A helical minibinder against regulator of microtubule dynamics protein 1

The starting design is a 91-residue minibinder whose three helices lie against a largely helical surface of regulator of microtubule dynamics protein 1 from Apinae. The structures and binding effects described here may be plausible, but all are predictions, not measurements.

The target, possibly one domain of the full protein: MLQRAMELNPKEPTLMYMLGTWCYQVADLTWYQRKIASVIFGEPPSSSFEEALKYFETAEEIDPNFYSQNLLMLGKTYLKLNQKELATKYLKMALEYPAKNEDDRDAKQEAHKLLKKF

The starting binder: MSRELARRLRSEYDASIRATDEYAEIARTSSDPEEARRALREALRLKYVRAIMLKRFIDAYMRGGSDEELARVWAETEREAFREFDRRFGQ

Computed backbone of the complex, before any changes:
Amino acid sequence: MLQRAMELNPKEPTLMYMLGTWCYQVADLTWYQRKIASVIFGEPPSSSFEEALKYFETAEEIDPNFYSQNLLMLGKTYLKLNQKELATKYLKMALEYPAKNEDDRDAKQEAHKLLKKF
Amino acid sequence: MSRELARRLRSEYDASIRATDEYAEIARTSSDPEEARRALREALRLKYVRAIMLKRFIDAYMRGGSDEELARVWAETEREAFREFDRRFGQ
């Protein structure tokens, strides 16, 4: 139902980012977390880091550099996929993004922290 | 966790899913592009909030939280996630 609604509406970068974030959060649930969630709430939804990446990349393609948090999430998602070179690329872009608001400062701080772990 | 708390949280969780589906249906069927876009955004807002609530609640549950703490985490996380979404997307 939601996917059909997405297909019928114009793709916007913020909507793609929101979907990517949802996919990432769901993919990041551990096996044990999913088991507990299923007992309490019923089978939770599933997604993948590959699906999250698709949405974050689509957002960036529609409007390059529209959102520093999308650059951060591209970096984080590439890390989850064990693609360090691409992760480094996007984390550096998030780190170098001119900060105009709290989202930009948060993305810069997290990108800095993640790059130091390399 | 008590059966009564679990039933209440499951009911709220299921209601959020139903509301998401209702907004998605509006977004799919509306002939007004602005109505469709707003409905799609609301459906995504509910999905975003629900995913955060689920994760943070389960983390608290795994730490052995009391019924009172679990209920508090659920309610506080909901408010925080809505505020965060609205701040990030500003619409």

Binder helix 2 runs the length of the site, from target M6 and N9, past M18 and W22, to Y32 and I36. Helix 1 reaches target F41 at one end and the target's N terminus at the other, while the end of helix 3 covers target Y17 and M18. All three helices contribute side chains around target F41. Each mutant is made from the best design so far, the parent sequence, and compared with it.

In R41F+K47W, both replacements are on helix 2, where binder R41 grazes target M18 and binder K47 lies against target L2 and W22. The mutant ranks far lower than the parent sequence and is dropped. The binder sits differently, with its W47 against target W22, V26 and F41, and its new phenylalanine without a steady partner. The indole may not fit where the slender lysine did, though either replacement could drive the shift.

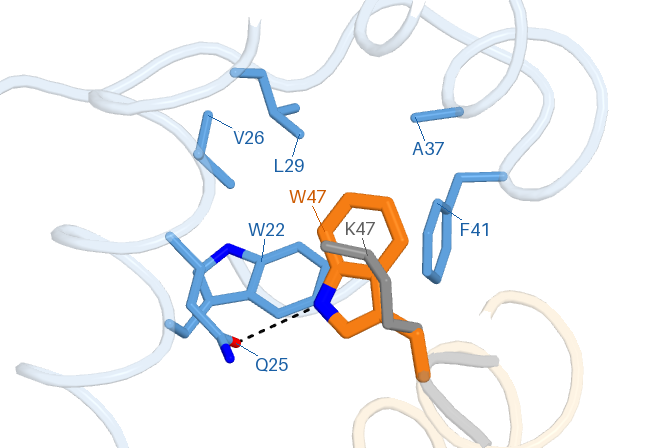
K47W near target W22, V26 and F41, with the old binder laid onto the new pose; the old side chain is gray, the new one orange and target residues blue. Each close-up shows one of several predicted models, with close polar atoms joined by dashes; the discussion ignores those that don't recur across predictions.

A24V enlarges a helix 1 alanine that rests on target M1 and L2. It is predicted to impair binding severely. The binder adopts another pose, in which the valine has no stable contact with the target. Valine branches right beside the backbone, which suits helices poorly and may be awkward at such close range.

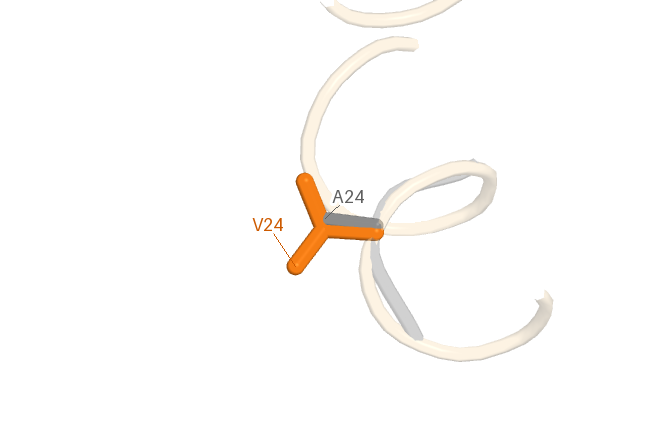
A24V, with the old binder laid onto the new pose and no target residue near enough to draw.

M62S replaces a methionine near the end of helix 2 that covers target Y32 and I36. By the model, this mutant is much less likely to bind. Serine hardly reaches either residue, and at the far end of the helix binder R37 leaves target E12. A short hydroxyl side chain probably leaves this hydrophobic patch exposed.

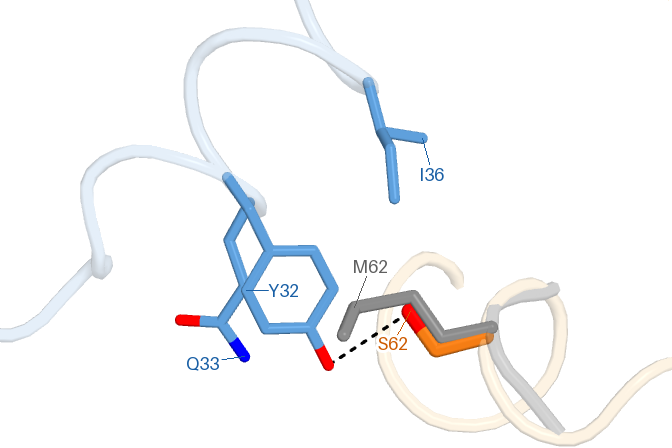
M62S beside target Y32, Q33 and I36.

R10E+L44M alters two regions. On helix 1, R10 lies against target F41 and hydrogen-bonds to its backbone; on helix 2, L44 sits on target M18 and L19. The pair ranks far lower. M44 keeps the leucine's partners and adds target L2, but E10 loses the hydrogen bond and only brushes target I40 and F41. Binder L9, R37 and L40 also lose contacts. That casts suspicion on R10E without clearing L44M.

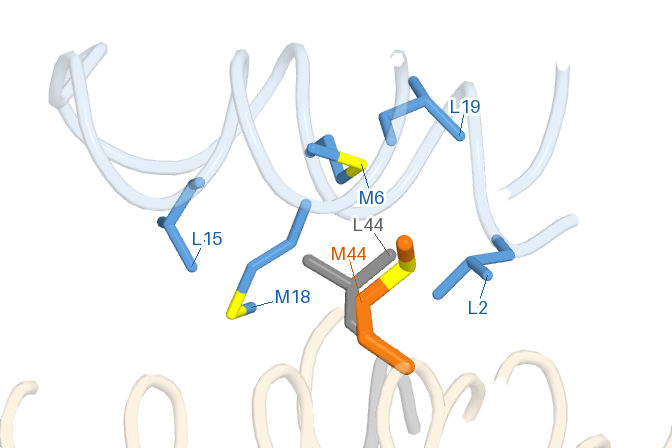
L44M among target L2, M6, L15, M18 and L19.

A43L+F89I changes a helix 2 alanine that just reaches target L2, and a helix 3 phenylalanine lying across target T14, Y17 and M18. Predicted binding is greatly impaired. The binder can no longer be placed with confidence, so there are no new contacts to read. Isoleucine may cover less than the ring did, or leucine may crowd the alanine's space.

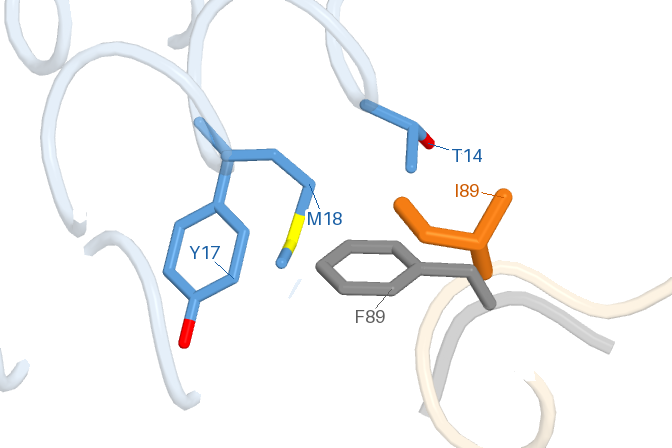
F89I with target T14, Y17 and M18.

In R37N+K47Y, the old helix 2 residues are R37, against target E12, and K47, against target L2 and W22. The model finds this mutant far less likely to bind. N37 only skims target N9, Y47 keeps W22 but not L2, and helix 1 loses contact with target L2 and A5. Both aromatics at position 47 accompany large losses, suggesting a preference for a flexible chain, but neither is tested alone.

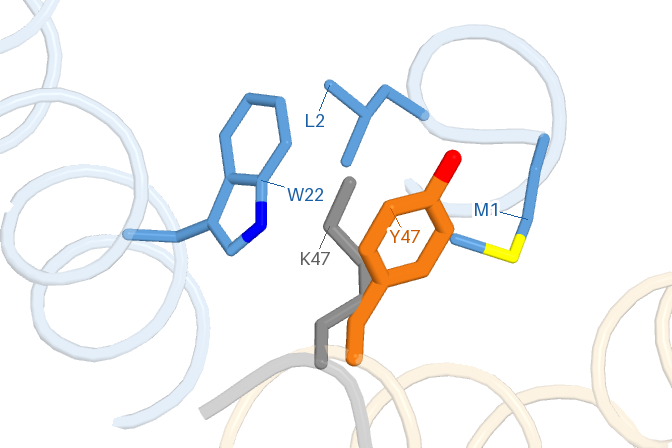
K47Y near target M1, L2 and W22.

K55A trims a helix 2 lysine that leans on L29 in a target loop. The mutant ranks far lower, so the starting design remains the parent sequence. No reliable pose emerges. Lysine offers a hydrocarbon stem to the leucine and a positive charge near target D28, and losing both is a plausible cause.

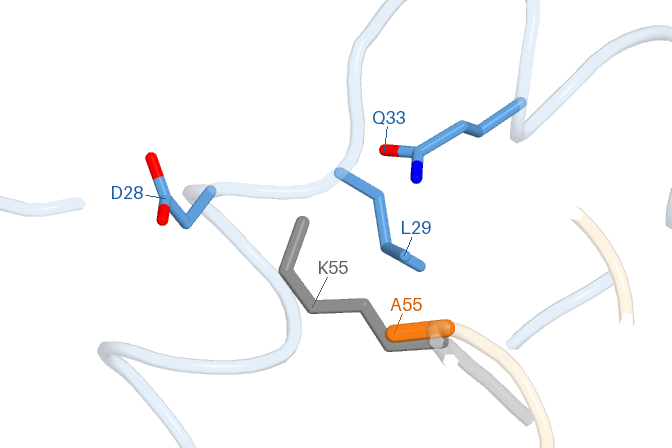
K55A with target D28, L29 and Q33.

I58A+W74F shrinks two side chains: I58 on helix 2, which contacts target Q33, I36 and A37, and W74 on helix 3, which contacts target F41. The pair is predicted to improve binding and becomes the parent sequence. A58 still touches Q33 and I36, and F74 still meets F41. Binder F57 gains target I40, although binder R88 loses its hydrogen bond to target Y17. Less bulk may let this end settle more snugly, but the credit cannot be divided between the replacements.

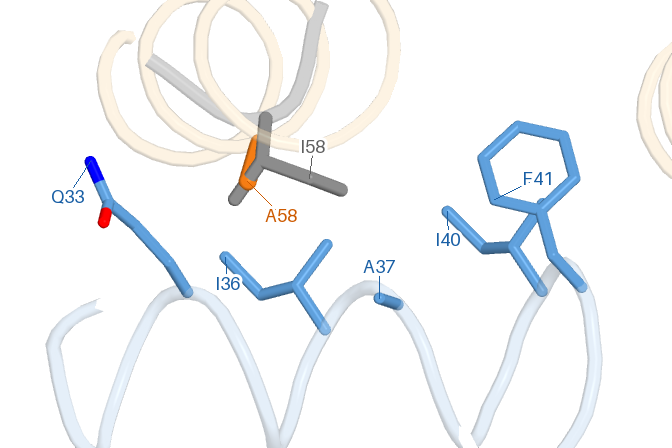
I58A facing target Q33, I36, A37, I40 and F41.

L9F+L54F puts rings in place of two leucines that touch target F41, L9 from helix 1 and L54 from helix 2; the latter also meets target A37. This mutant is much less likely to bind, by the model, and has no dependable pose. With binder Y13, F57 and F74 already around F41, further rings probably overfill the space.

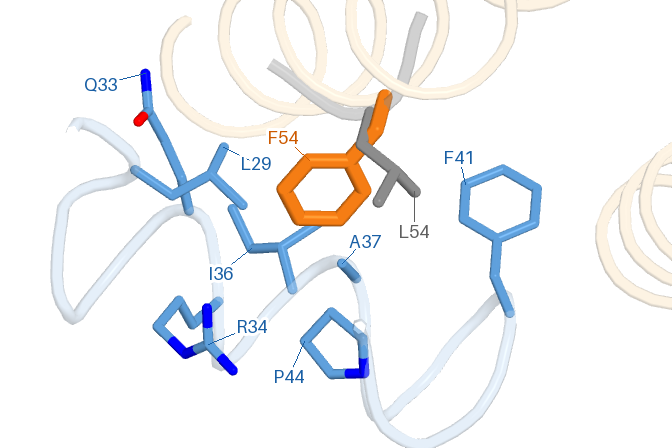
L54F near target L29, A37 and F41, with the mutant laid onto the earlier design's pose.

A43L+A58S replaces two helix 2 alanines, A43 at the fringe of target L2 and A58 against target Q33 and I36. It ranks far below the parent sequence, and its placement is uncertain. Both mutants containing A43L behave this way, which makes the leucine suspect, but a serine hydroxyl against I36 could also be costly.

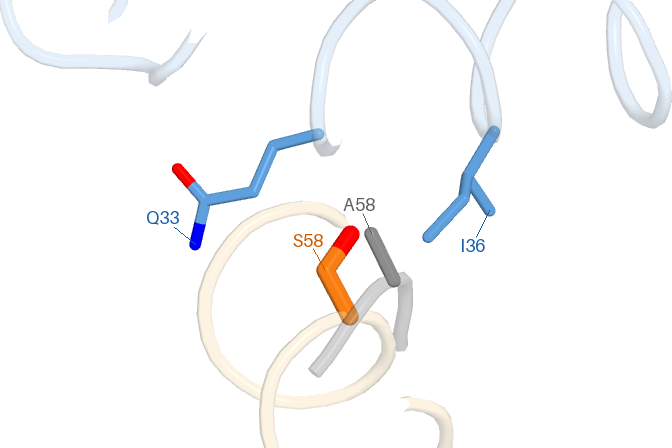
A58S beside target Q33 and I36.

F85W enlarges a helix 3 ring that rests on target M18. The mutant ranks higher, and the replacement is carried forward. W85 stays on M18, while binder L40 gains target L2 and binder R88 recovers its hydrogen bond to target Y17. Methionine packs well against aromatic faces, and the broader indole may cover it more fully.

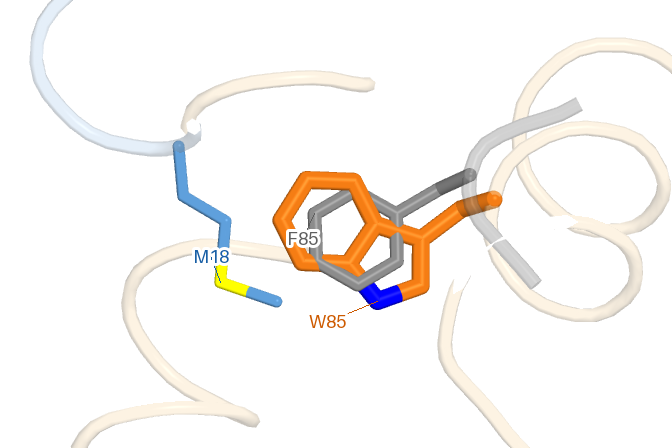
F85W against target M18.

E25I+Y61F changes a helix 1 glutamate that scarcely meets target M1 and a helix 2 tyrosine lying on target I36 and I40. Predicted binding is essentially unchanged, and the parent sequence stays. I25 now rests on target M1, and F61 keeps the tyrosine's partners. The ring seems to be what matters at position 61, while the added contact brings no evident benefit.

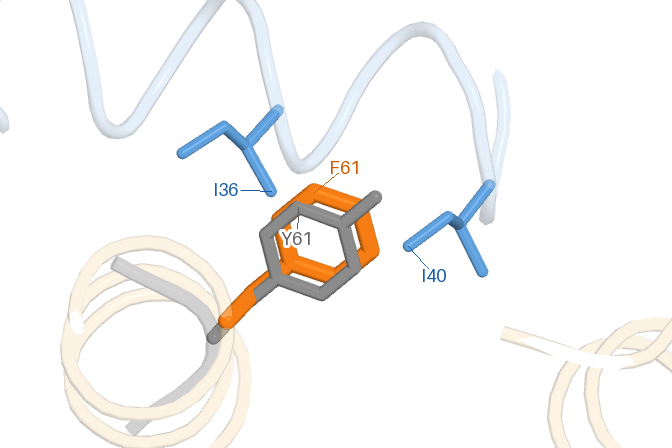
Y61F beside target I36 and I40.

R10G removes the helix 1 side chain that both lies against target F41 and hydrogen-bonds to its backbone. This is predicted to impair binding sharply, and no trustworthy pose remains. Here position 10 is changed alone, and the result agrees with R10E+L44M. The arginine's hold on F41 probably matters, though glycine may also destabilize the helix.

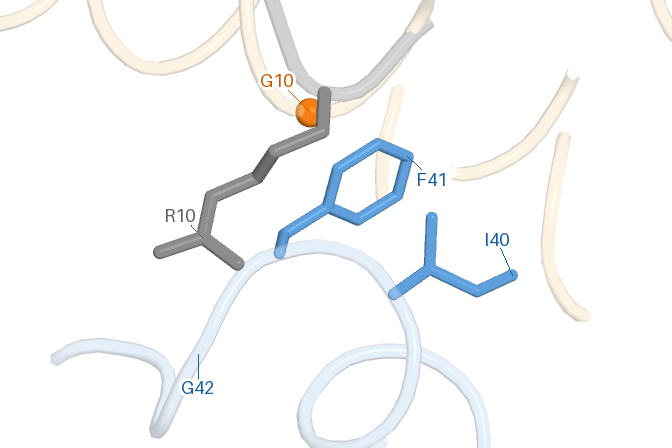
R10G with target I40, F41 and G42.

Y48N exchanges a tyrosine in the middle of helix 2, resting on target T21, for a small amide. By the model, the mutant is more likely to bind, and it becomes the parent sequence. N48 lies against target W22 and hydrogen-bonds to target Q25 and the backbone of M18 and W22. Binder L44 also gains target L15. The shorter side chain probably lets the helices approach while satisfying polar groups between them.

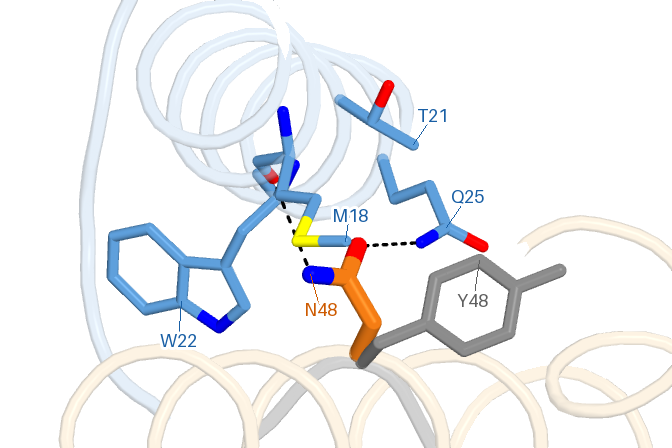
Y48N among target M18, T21, W22 and Q25.

I52E puts a charge on helix 2 where isoleucine only grazes target Q25. The mutant ranks about level with the parent sequence and is not kept. E52 is just as peripheral, which may explain the tolerance. Elsewhere, binder R41 and M53 gain target M18 and F41 respectively, but binder R88 loses target Y17 and Y67, and binder E84 approaches the like-charged target D103.

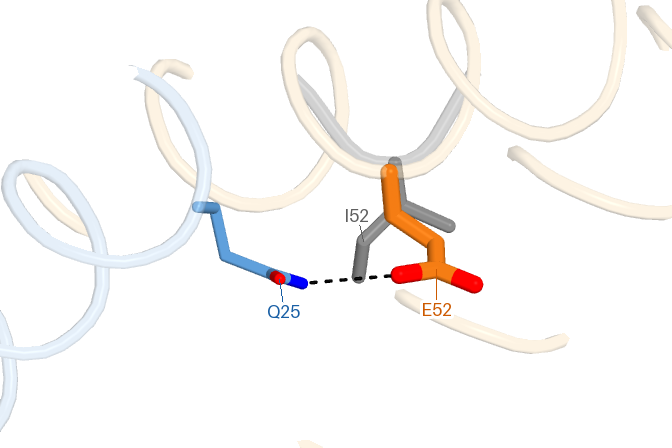
I52E near target Q25.

M1I changes the binder's first residue, which lies outside the helices and touches target I40. It makes no appreciable difference to predicted binding and is left behind. Isoleucine meets the same partner, so either hydrophobic side chain seems to serve.

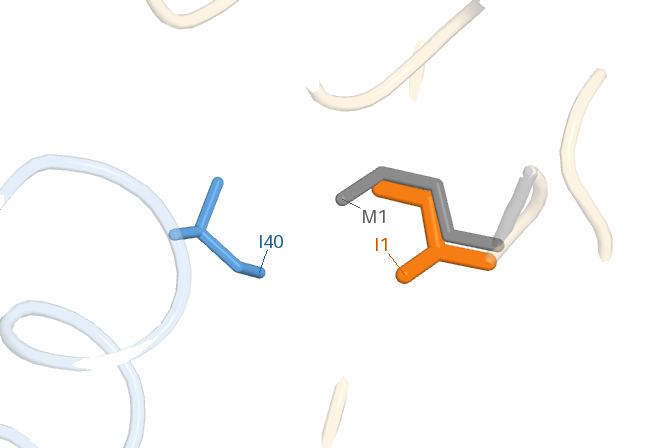
M1I beside target I40.

A24L+R37M replaces the helix 1 alanine on target M1 and L2 and the helix 2 arginine on target E12. The mutant ranks about the same, and the parent sequence stands. L24 keeps only M1, while M37 lies on target L8, N9 and L15. Among other shifts, a backbone hydrogen bond from binder A27 to target N9 gives way to one from binder S30 to target R4. Since leucine is tolerated here, size alone is unlikely to explain A24V; branching may matter more, or R37M may compensate.

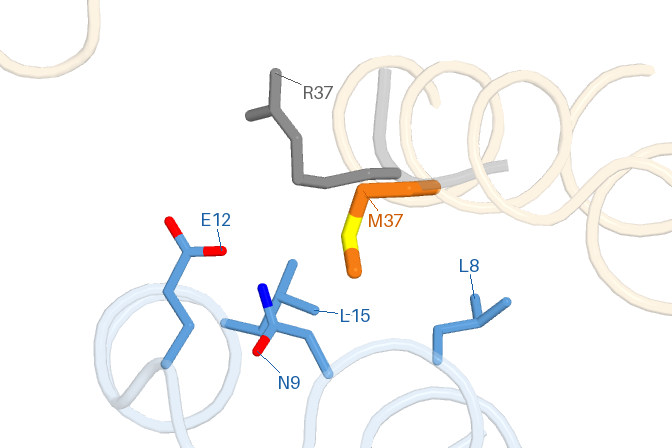
R37M among target L8, N9, E12 and L15.

A36T alters an alanine early in helix 2 that lightly touches target N9. By the model, binding is about as likely as before, and the replacement is not adopted. T36 remains marginal. Binder R41 and A43 gain contacts while L9, A27 and R28 lose some, changes that may roughly cancel.

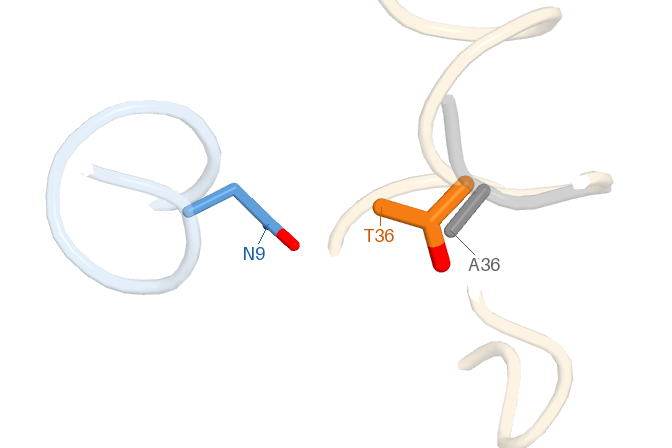
A36T near target N9.

The best design overall carries Y48N+I58A+W74F+F85W. It ranks far higher than the starting design, and its interface is predicted with confidence.

Its sequence: MSRELARRLRSEYDASIRATDEYAEIARTSSDPEEARRALREALRLKNVRAIMLKRFADAYMRGGSDEELARVFAETEREAFREWDRRFGQ

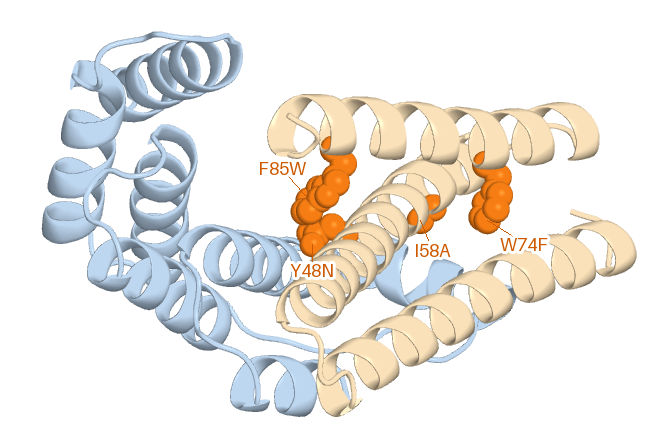
The whole final complex, with the target pale blue, the binder pale orange and the side chains that differ from the start as orange spheres.

The predictions favor a binder that encloses target I36, I40 and F41 in hydrophobic side chains without crowding them. Binder L9, Y13, L54, F57 and F74 surround F41, with R10 holding its backbone. Nearby, the model favors alanine at 58, as tested together with F74, a ring at 61 and methionine over serine at 62. K55 is worth keeping: in the final model it lies on target L29 and Q33 and forms a salt bridge with D28.

Around target M18 and W22, the preferred binder residues are a small hydrogen-bonding amide at 48 and a broad aromatic at 85, alongside the retained L44, K47 and F89. Positions 1, 25, 36 and 52 tolerate the replacements tried, without predicted gain. The predictions argue against cutting back R10, K55 or M62 and against valine at 24. Less certainly, because these come only in pairs, they also argue against leucine at 43, aromatics at 47 and extra rings around target F41.